# Substitutions in a minibinder against SufT

The target is the Fe-S protein maturation auxiliary factor SufT, from the Bacteroidota/Chlorobiota group.

Target sequence: MSRERTPKEQELFLKLKGVIDPELMVNIIDLGLVYDVKIDEEKNIIHVEMTLTSPGCPMGDMIMEDIKQLIINNYTEYEPDIQLIWNPPWTLENLTEDGKRFLNR

Starting binder, 91 residues: DPEIRRLLRRIARLIRRLRRILRRARNPDSEDARILRRLIRLYRRFLREARRYIDDPDHPQFTPAYLREVIRIVRRSVRIFRRRVAEENRR

The two are predicted to dock like this:
Amino acid sequence: MSRERTPKEQELFLKLKGVIDPELMVNIIDLGLVYDVKIDEEKNIIHVEMTLTSPGCPMGDMIMEDIKQLIINNYTEYEPDIQLIWNPPWTLENLTEDGKRFLNR
Amino acid sequence: DPEIRRLLRRIARLIRRLRRILRRARNPDSEDARILRRLIRLYRRFLREARRYIDDPDHPQFTPAYLREVIRIVRRSVRIFRRRVAEENRR
């Protein structure tokens, strides 16, 4: 929220709205699952720090693989580095306003 | 291992049902249709991986209990998107 993203990082952040949590059926950005996106232009690595709604989520690997494929397909010279973080844990406070609206449907 | 194969066939049938719902969407560019399309892609990738690794000891997560949870999730998505696409079609 408070860190300024570069234009390329902002583009990737918006593209990540295309990744859907298959249990909640809401994109991972509006669920607030993505904590940070950093593009290392010197090493050509894209770092994504993220969490899941619970540690027992059966679809977590699907989500992470979907992110990896998105990066590989759209940022072909970059290596994805997806880091799963459990602290801070996800709560309903992570939702954007759109995320709240999507969950109520 | 026949139980695992039966559960995977059930997931495949549920995915086909979702694809039929998507084909019936009058507006294929609606938000609901876009979300459904992405879910189908993700579920199909899961099915491919599960079929590839069902007998692989390095992938022990493909248990009947795990597959039943996936079935529950995909069945729920069928219910939800049948409703949402029907509602969108009535607009």

The site includes the target's loop residues I20, P22, E23 and M25 and a helical stretch bearing P58, M59, M62 and the acidic D61, E65 and D66. The target's F102 and R105 also take part. The binder meets this surface with its helices 2 and 3.

All structures and binding effects here are computed predictions, not experimental findings. Each candidate is made from the best design so far and compared with it, and substitutions always refer to the binder.

## E49->R

Does E49->R raise predicted binding?

Result: It does. In helix 2, E49 sits near the target's E65, pairing two negative charges. Arginine only grazes the target's M62 and E65, so the benefit probably comes from relieving that repulsion. Elsewhere, the binder's E31 gains a salt bridge to the target's R101. R49 is carried forward.

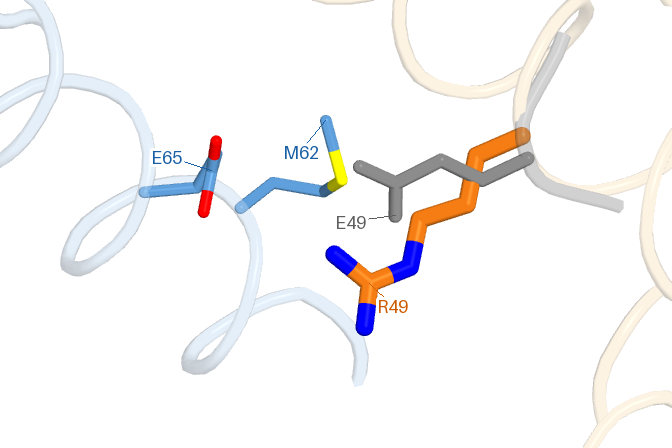
E49->R beside the target's M62 and E65, with the old side chain gray, the new one orange and target residues blue. These views use one predicted model apiece and draw its polar contacts as dashes; the text follows the consensus of the predictions, so the two can differ.

## L39->Q + I73->N

Should we expect L39->Q + I73->N to leave binding intact, or change it?

Result: Change it, much for the worse, with no reliable bound structure predicted. L39 in helix 2 rests on the target's I20, P22 and M25, while I73 in helix 3 covers the target's P22, E23, P58 and M59. Polar amides probably suit these largely greasy surfaces poorly, though either substitution could be responsible.

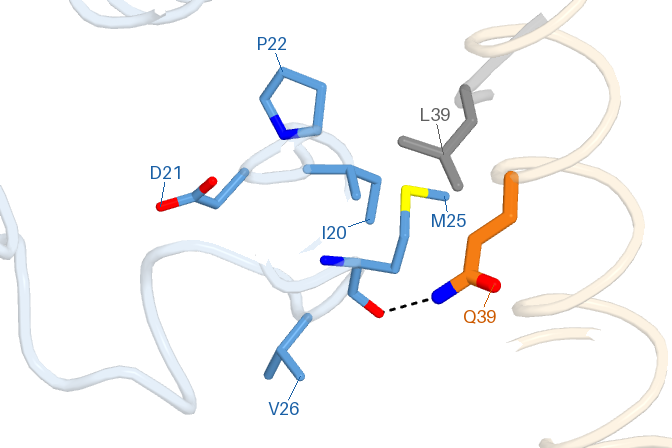
L39->Q with the target's I20, P22 and M25.

## L39->F + I80->A + F81->N

What is the verdict on L39->F + I80->A + F81->N?

Result: Strongly unfavourable, with far weaker predicted binding and no trustworthy placement of the binder. All three original side chains touch the target's M25, with I80 and F81 reaching it from helix 3. Alanine and asparagine offer less nonpolar cover, and phenylalanine may crowd position 39, but these effects cannot be separated.

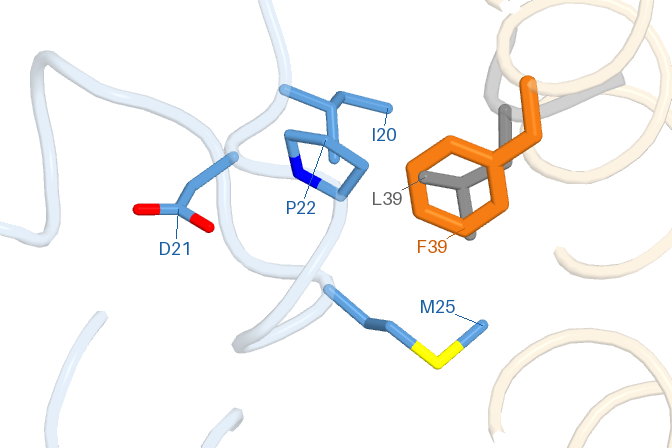
L39->F near the target's I20, P22 and M25.

## F46->V + I73->V

With F46->V + I73->V, does the binder become less sticky toward the target?

Result: No, it is predicted to be about equally sticky. In helix 2, V46 keeps the target's M62 but gives up M59. V73 holds the target's P22 and M59 while losing E23 and P58. Smaller side chains seem tolerable when they stay hydrophobic, and a new hydrogen bond from the binder's Y66 to the target's D61 may compensate. Neither substitution is kept.

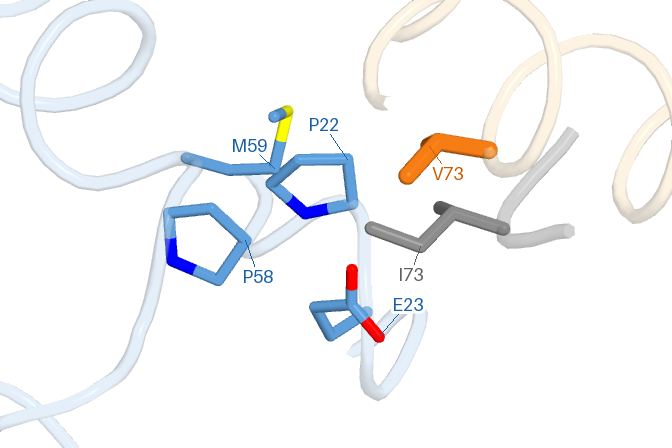
I73->V with the target's P22, E23, P58 and M59.

## Y66->F + R90->A

Does Y66->F + R90->A raise binding?

Result: It doesn't; it lowers predicted binding. Y66 in helix 3 lies against the target's P58 and hydrogen-bonds to its backbone. Phenylalanine preserves the packing but lacks the hydroxyl for that bond. Position 90, late in the same helix, has no lasting target contact before or after, making the missing hydroxyl the likelier cause.

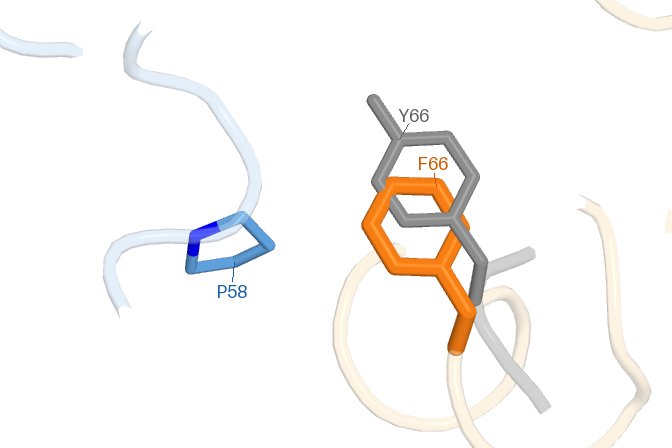
Y66->F beside the target's P58.

## F46->K + V70->F

Should binding be expected to survive F46->K + V70->F unchanged?

Result: No, it is predicted to fall sharply. K46 forms a salt bridge with the target's D61 and still touches M62, but loses M59. In helix 3, position 70 shifts from the target's M59 to M62, and the binder's L42 leaves the target's P22. A charge and a bulky ring may disturb this hydrophobic patch more than the salt bridge can repay.

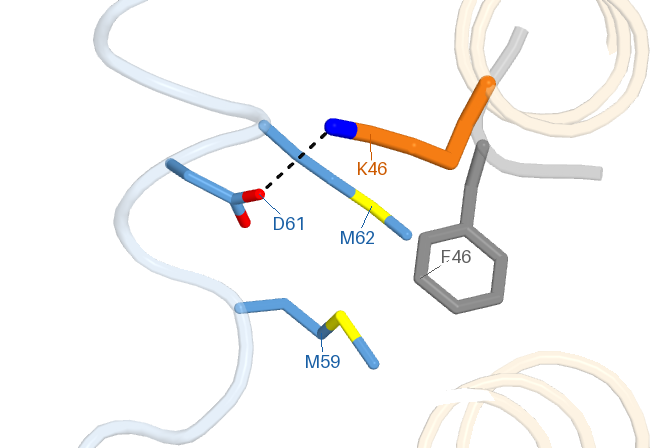
F46->K with the target's M59, D61 and M62.

## L42->M + I80->V

What is the verdict on L42->M + I80->V?

Result: Favourable: predicted binding improves. L42 in helix 2 touches the target's P22 and M62, and methionine retains both while extending to D66. V80 meets the target's M25 just as isoleucine does. The longer, flexible side chain at 42 plausibly fits better, although its effect is not isolated. Both substitutions are carried forward.

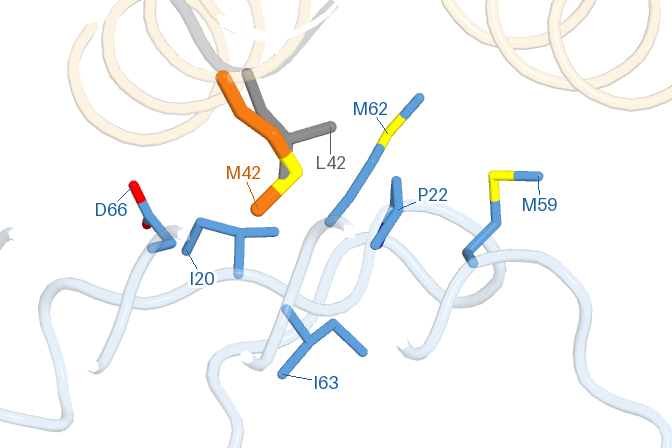
L42->M among the target's I20, P22, M62, I63 and D66.

## Y66->F + S77->P

Does Y66->F + S77->P make the binder less sticky?

Result: Yes, less sticky in the prediction. Here Y66 only brushes the target's P58, M59 and D61, whereas F66 settles against P58. In helix 3, proline turns serine's faint contact with the target's M25 into firmer packing. The binder's I73 loses the target's P22, but other contacts appear, so the contacts do not explain the decline well. Y66->F is, however, shared with an earlier weaker candidate.

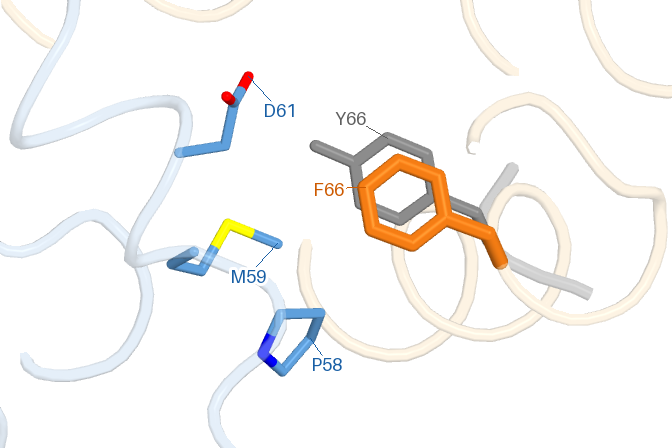
Y66->F near the target's P58, M59 and D61.

## E31->A + F46->W

Does E31->A + F46->W strengthen binding?

Result: It doesn't; predicted binding is about flat. Alanine removes helix 2's salt bridge to the target's R101 and its contact with F102. Tryptophan lies on the target's M62, as phenylalanine does. Unless the effects cancel, E31 seems dispensable and the larger ring adds little. The best design so far stands.

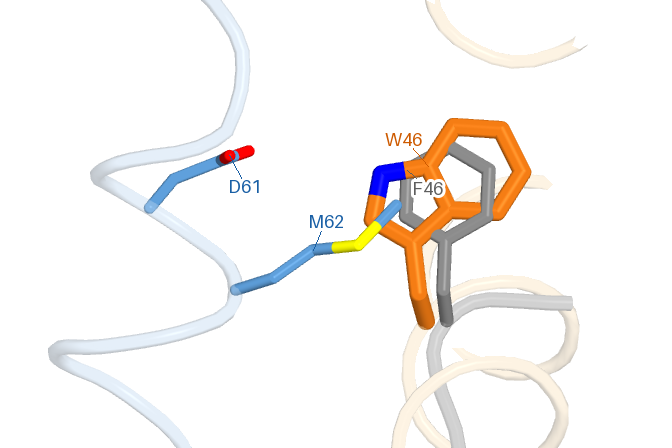
F46->W beside the target's D61 and M62.

## Y43->F + V70->A + S77->P

Should we expect Y43->F + V70->A + S77->P to preserve binding, or change it?

Result: Change it, for the better, according to the prediction. In helix 2, F43 keeps tyrosine's contacts with the target's P22 and M62. A70 largely withdraws from the surface that valine covers at the target's M59 and M62, while P77 presses against M25.

The binder's M42, F46 and Y66 newly reach the target's I63, P58 and C57, respectively, though the binder's I73 loses the target's E23. Less bulk at 70 may let the helices settle differently, but no single substitution can claim the gain. All three are carried forward.

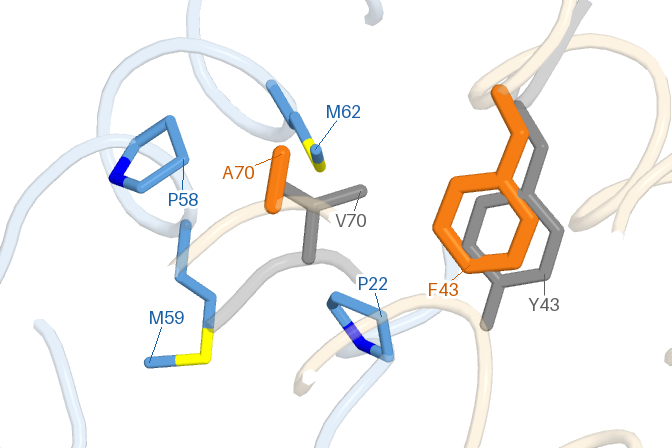
Y43->F + V70->A with the target's P22, P58, M59 and M62.

## R44->E + Y53->N + P77->T

What is the verdict on R44->E + Y53->N + P77->T?

Result: Neutral. Predicted binding is essentially unchanged. Positions 44 and 53 in helix 2 make no steady contact with the target in either form, and threonine still meets the target's M25. The binder's I73 and R76 shed some packing at no evident cost. Proline therefore seems replaceable at 77, but the candidate is not adopted.

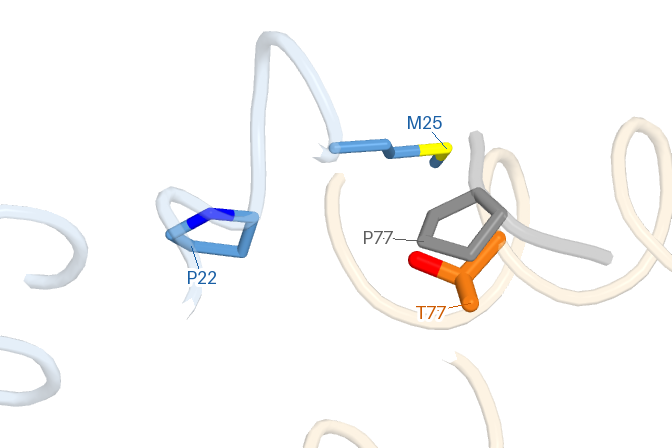
P77->T near the target's P22 and M25.

## D32->N + M42->I + F81->Y

With D32->N + M42->I + F81->Y, does the binder lose stickiness?

Result: Yes, it is modelled as less sticky. In helix 2, N32 reduces a salt bridge with the target's R105 to a hydrogen bond. The branched I42 picks up the target's I20 but loses P22 and I63, while Y81 stays on the target's M25. The lost charge pairing or poorer fit may outweigh a new salt bridge between the binder's R41 and the target's D66.

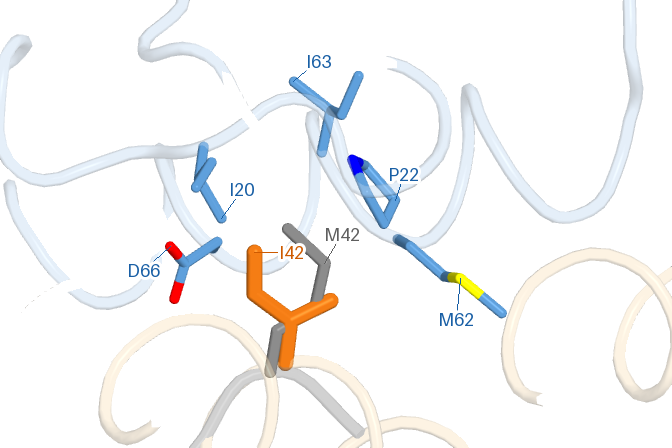
M42->I among the target's I20, P22, M62, I63 and D66.

## P28->G + M42->L + P77->S

Does P28->G + M42->L + P77->S raise binding?

Result: It doesn't; predicted binding drops greatly. Leucine at 42 no longer reaches the target's I63, and serine at 77 only skims the target's P22 and M25. The binder's I35, Y66 and I73 also lose contacts. Position 28 lies in a loop with no steady target contact, but glycine could loosen the binder's fold. The contacts alone hardly account for so large a drop.

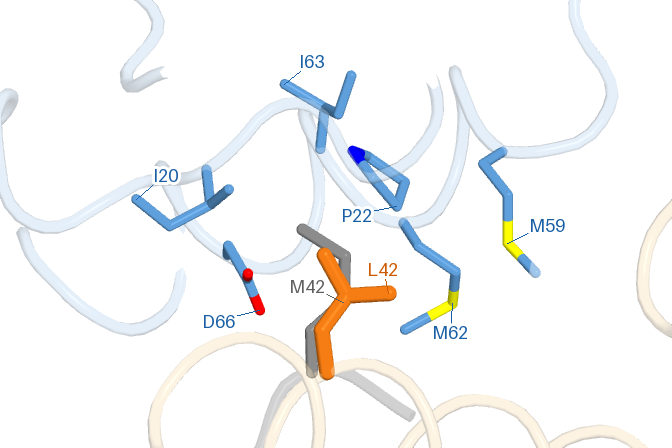
M42->L with the target's P22, M62, I63 and D66.

## M42->F + R76->Q + F81->M

Is M42->F + R76->Q + F81->M expected to leave binding intact?

Result: No, the expected change is for the worse. F42 adds the target's I20 and M59 but loses D66, and M81 remains on the target's M25. In helix 3, R76 hydrogen-bonds to the backbone of the target's E23 and lies along E23 and M25, all of which the shorter glutamine forfeits. That loss, or a rigid ring fitting awkwardly at 42, could explain the result.

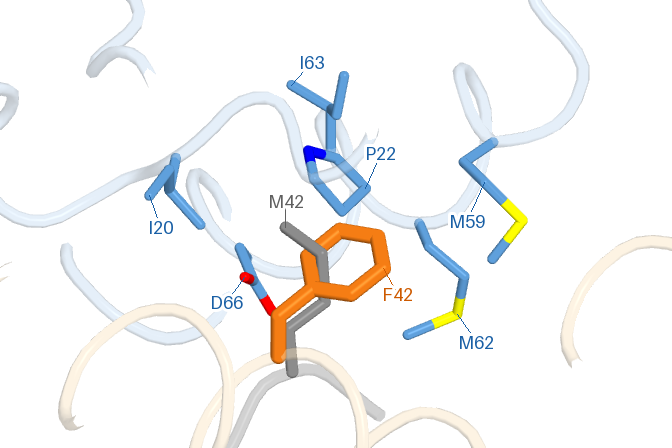
M42->F amid the target's I20, P22, M59, M62 and I63.

## R38->Q + P77->S

What is the verdict on R38->Q + P77->S?

Result: Neutral, with about the same computed binding. In helix 2, glutamine rests on the target's G18 and I20 as arginine does, suggesting that the charge matters little. S77 again has only a light hold on the target's M25. Its tolerance here points toward P28->G or M42->L as the source of the earlier large drop. Neither substitution is adopted.

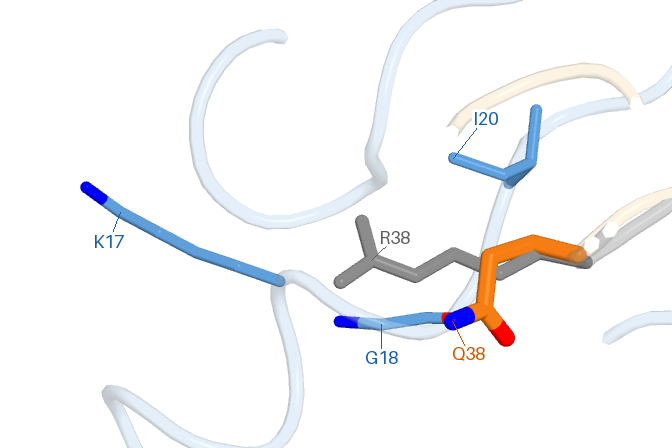
R38->Q beside the target's K17, G18 and I20.

## D32->S + L39->V

Does D32->S + L39->V leave the binder less sticky?

Result: Yes, predicted binding weakens. Serine gives up the salt bridge to the target's R105, and the shorter V39 keeps the target's I20 but falls short of P22. Either loss could matter, since both positions are also altered in other weaker candidates.

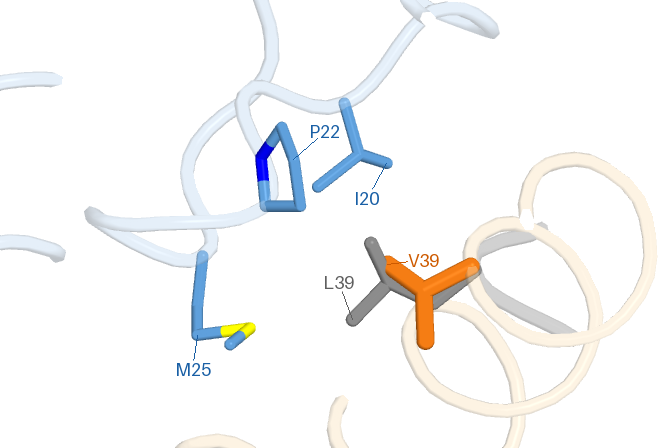
L39->V with the target's I20, P22 and M25.

## The best design and what SufT wants

The best design overall carries L42->M + Y43->F + E49->R + V70->A + S77->P + I80->V. Its interface is confidently modelled, and its predicted binding is far better than the starting binder's.

Final sequence: DPEIRRLLRRIARLIRRLRRILRRARNPDSEDARILRRLIRMFRRFLRRARRYIDDPDHPQFTPAYLREAIRIVRRPVRVFRRRVAEENRR

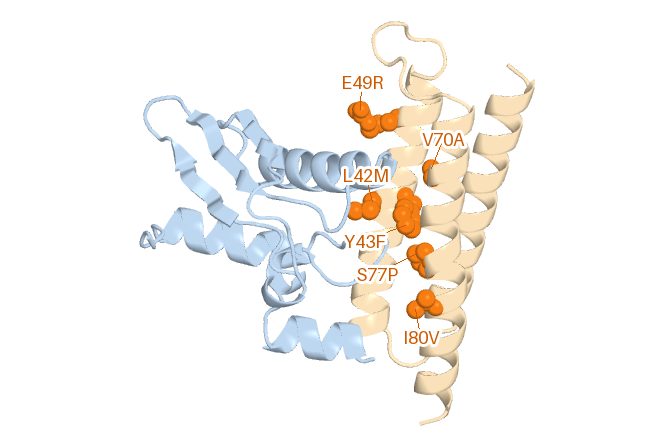
The whole final complex, with the target pale blue, the binder pale orange and side chains that differ from the start as orange spheres.

The predictions favour a hydrophobic centre, with the binder's L39, M42, F43, F46 and I73 covering the target's I20, P22, P58, M59, M62 and I63. Leucine at 39 and flexible methionine at 42 fare best, while 46 and 73 tolerate other hydrophobic sizes. Position 70 appears to suit a small residue. The binder's V80 and F81 give nonpolar cover to the target's M25, and the neighbouring binder position 77 accepts proline, threonine or serine.

Around this centre, the predictions favour the binder's R49 facing the target's E65, with which it forms a salt bridge in the final model. They also support keeping the binder's D32 opposite the target's R105, Y66 near the target's P58 and D61, and R76 on the backbone of the target's E23. Apart from R49, these preferences are inferred from combined substitutions.

The predictions argue against an acid facing the target's E65, polar or charged replacements in the hydrophobic centre, bulky rings at binder positions 39, 42 and 70, and uncovering the target's M25.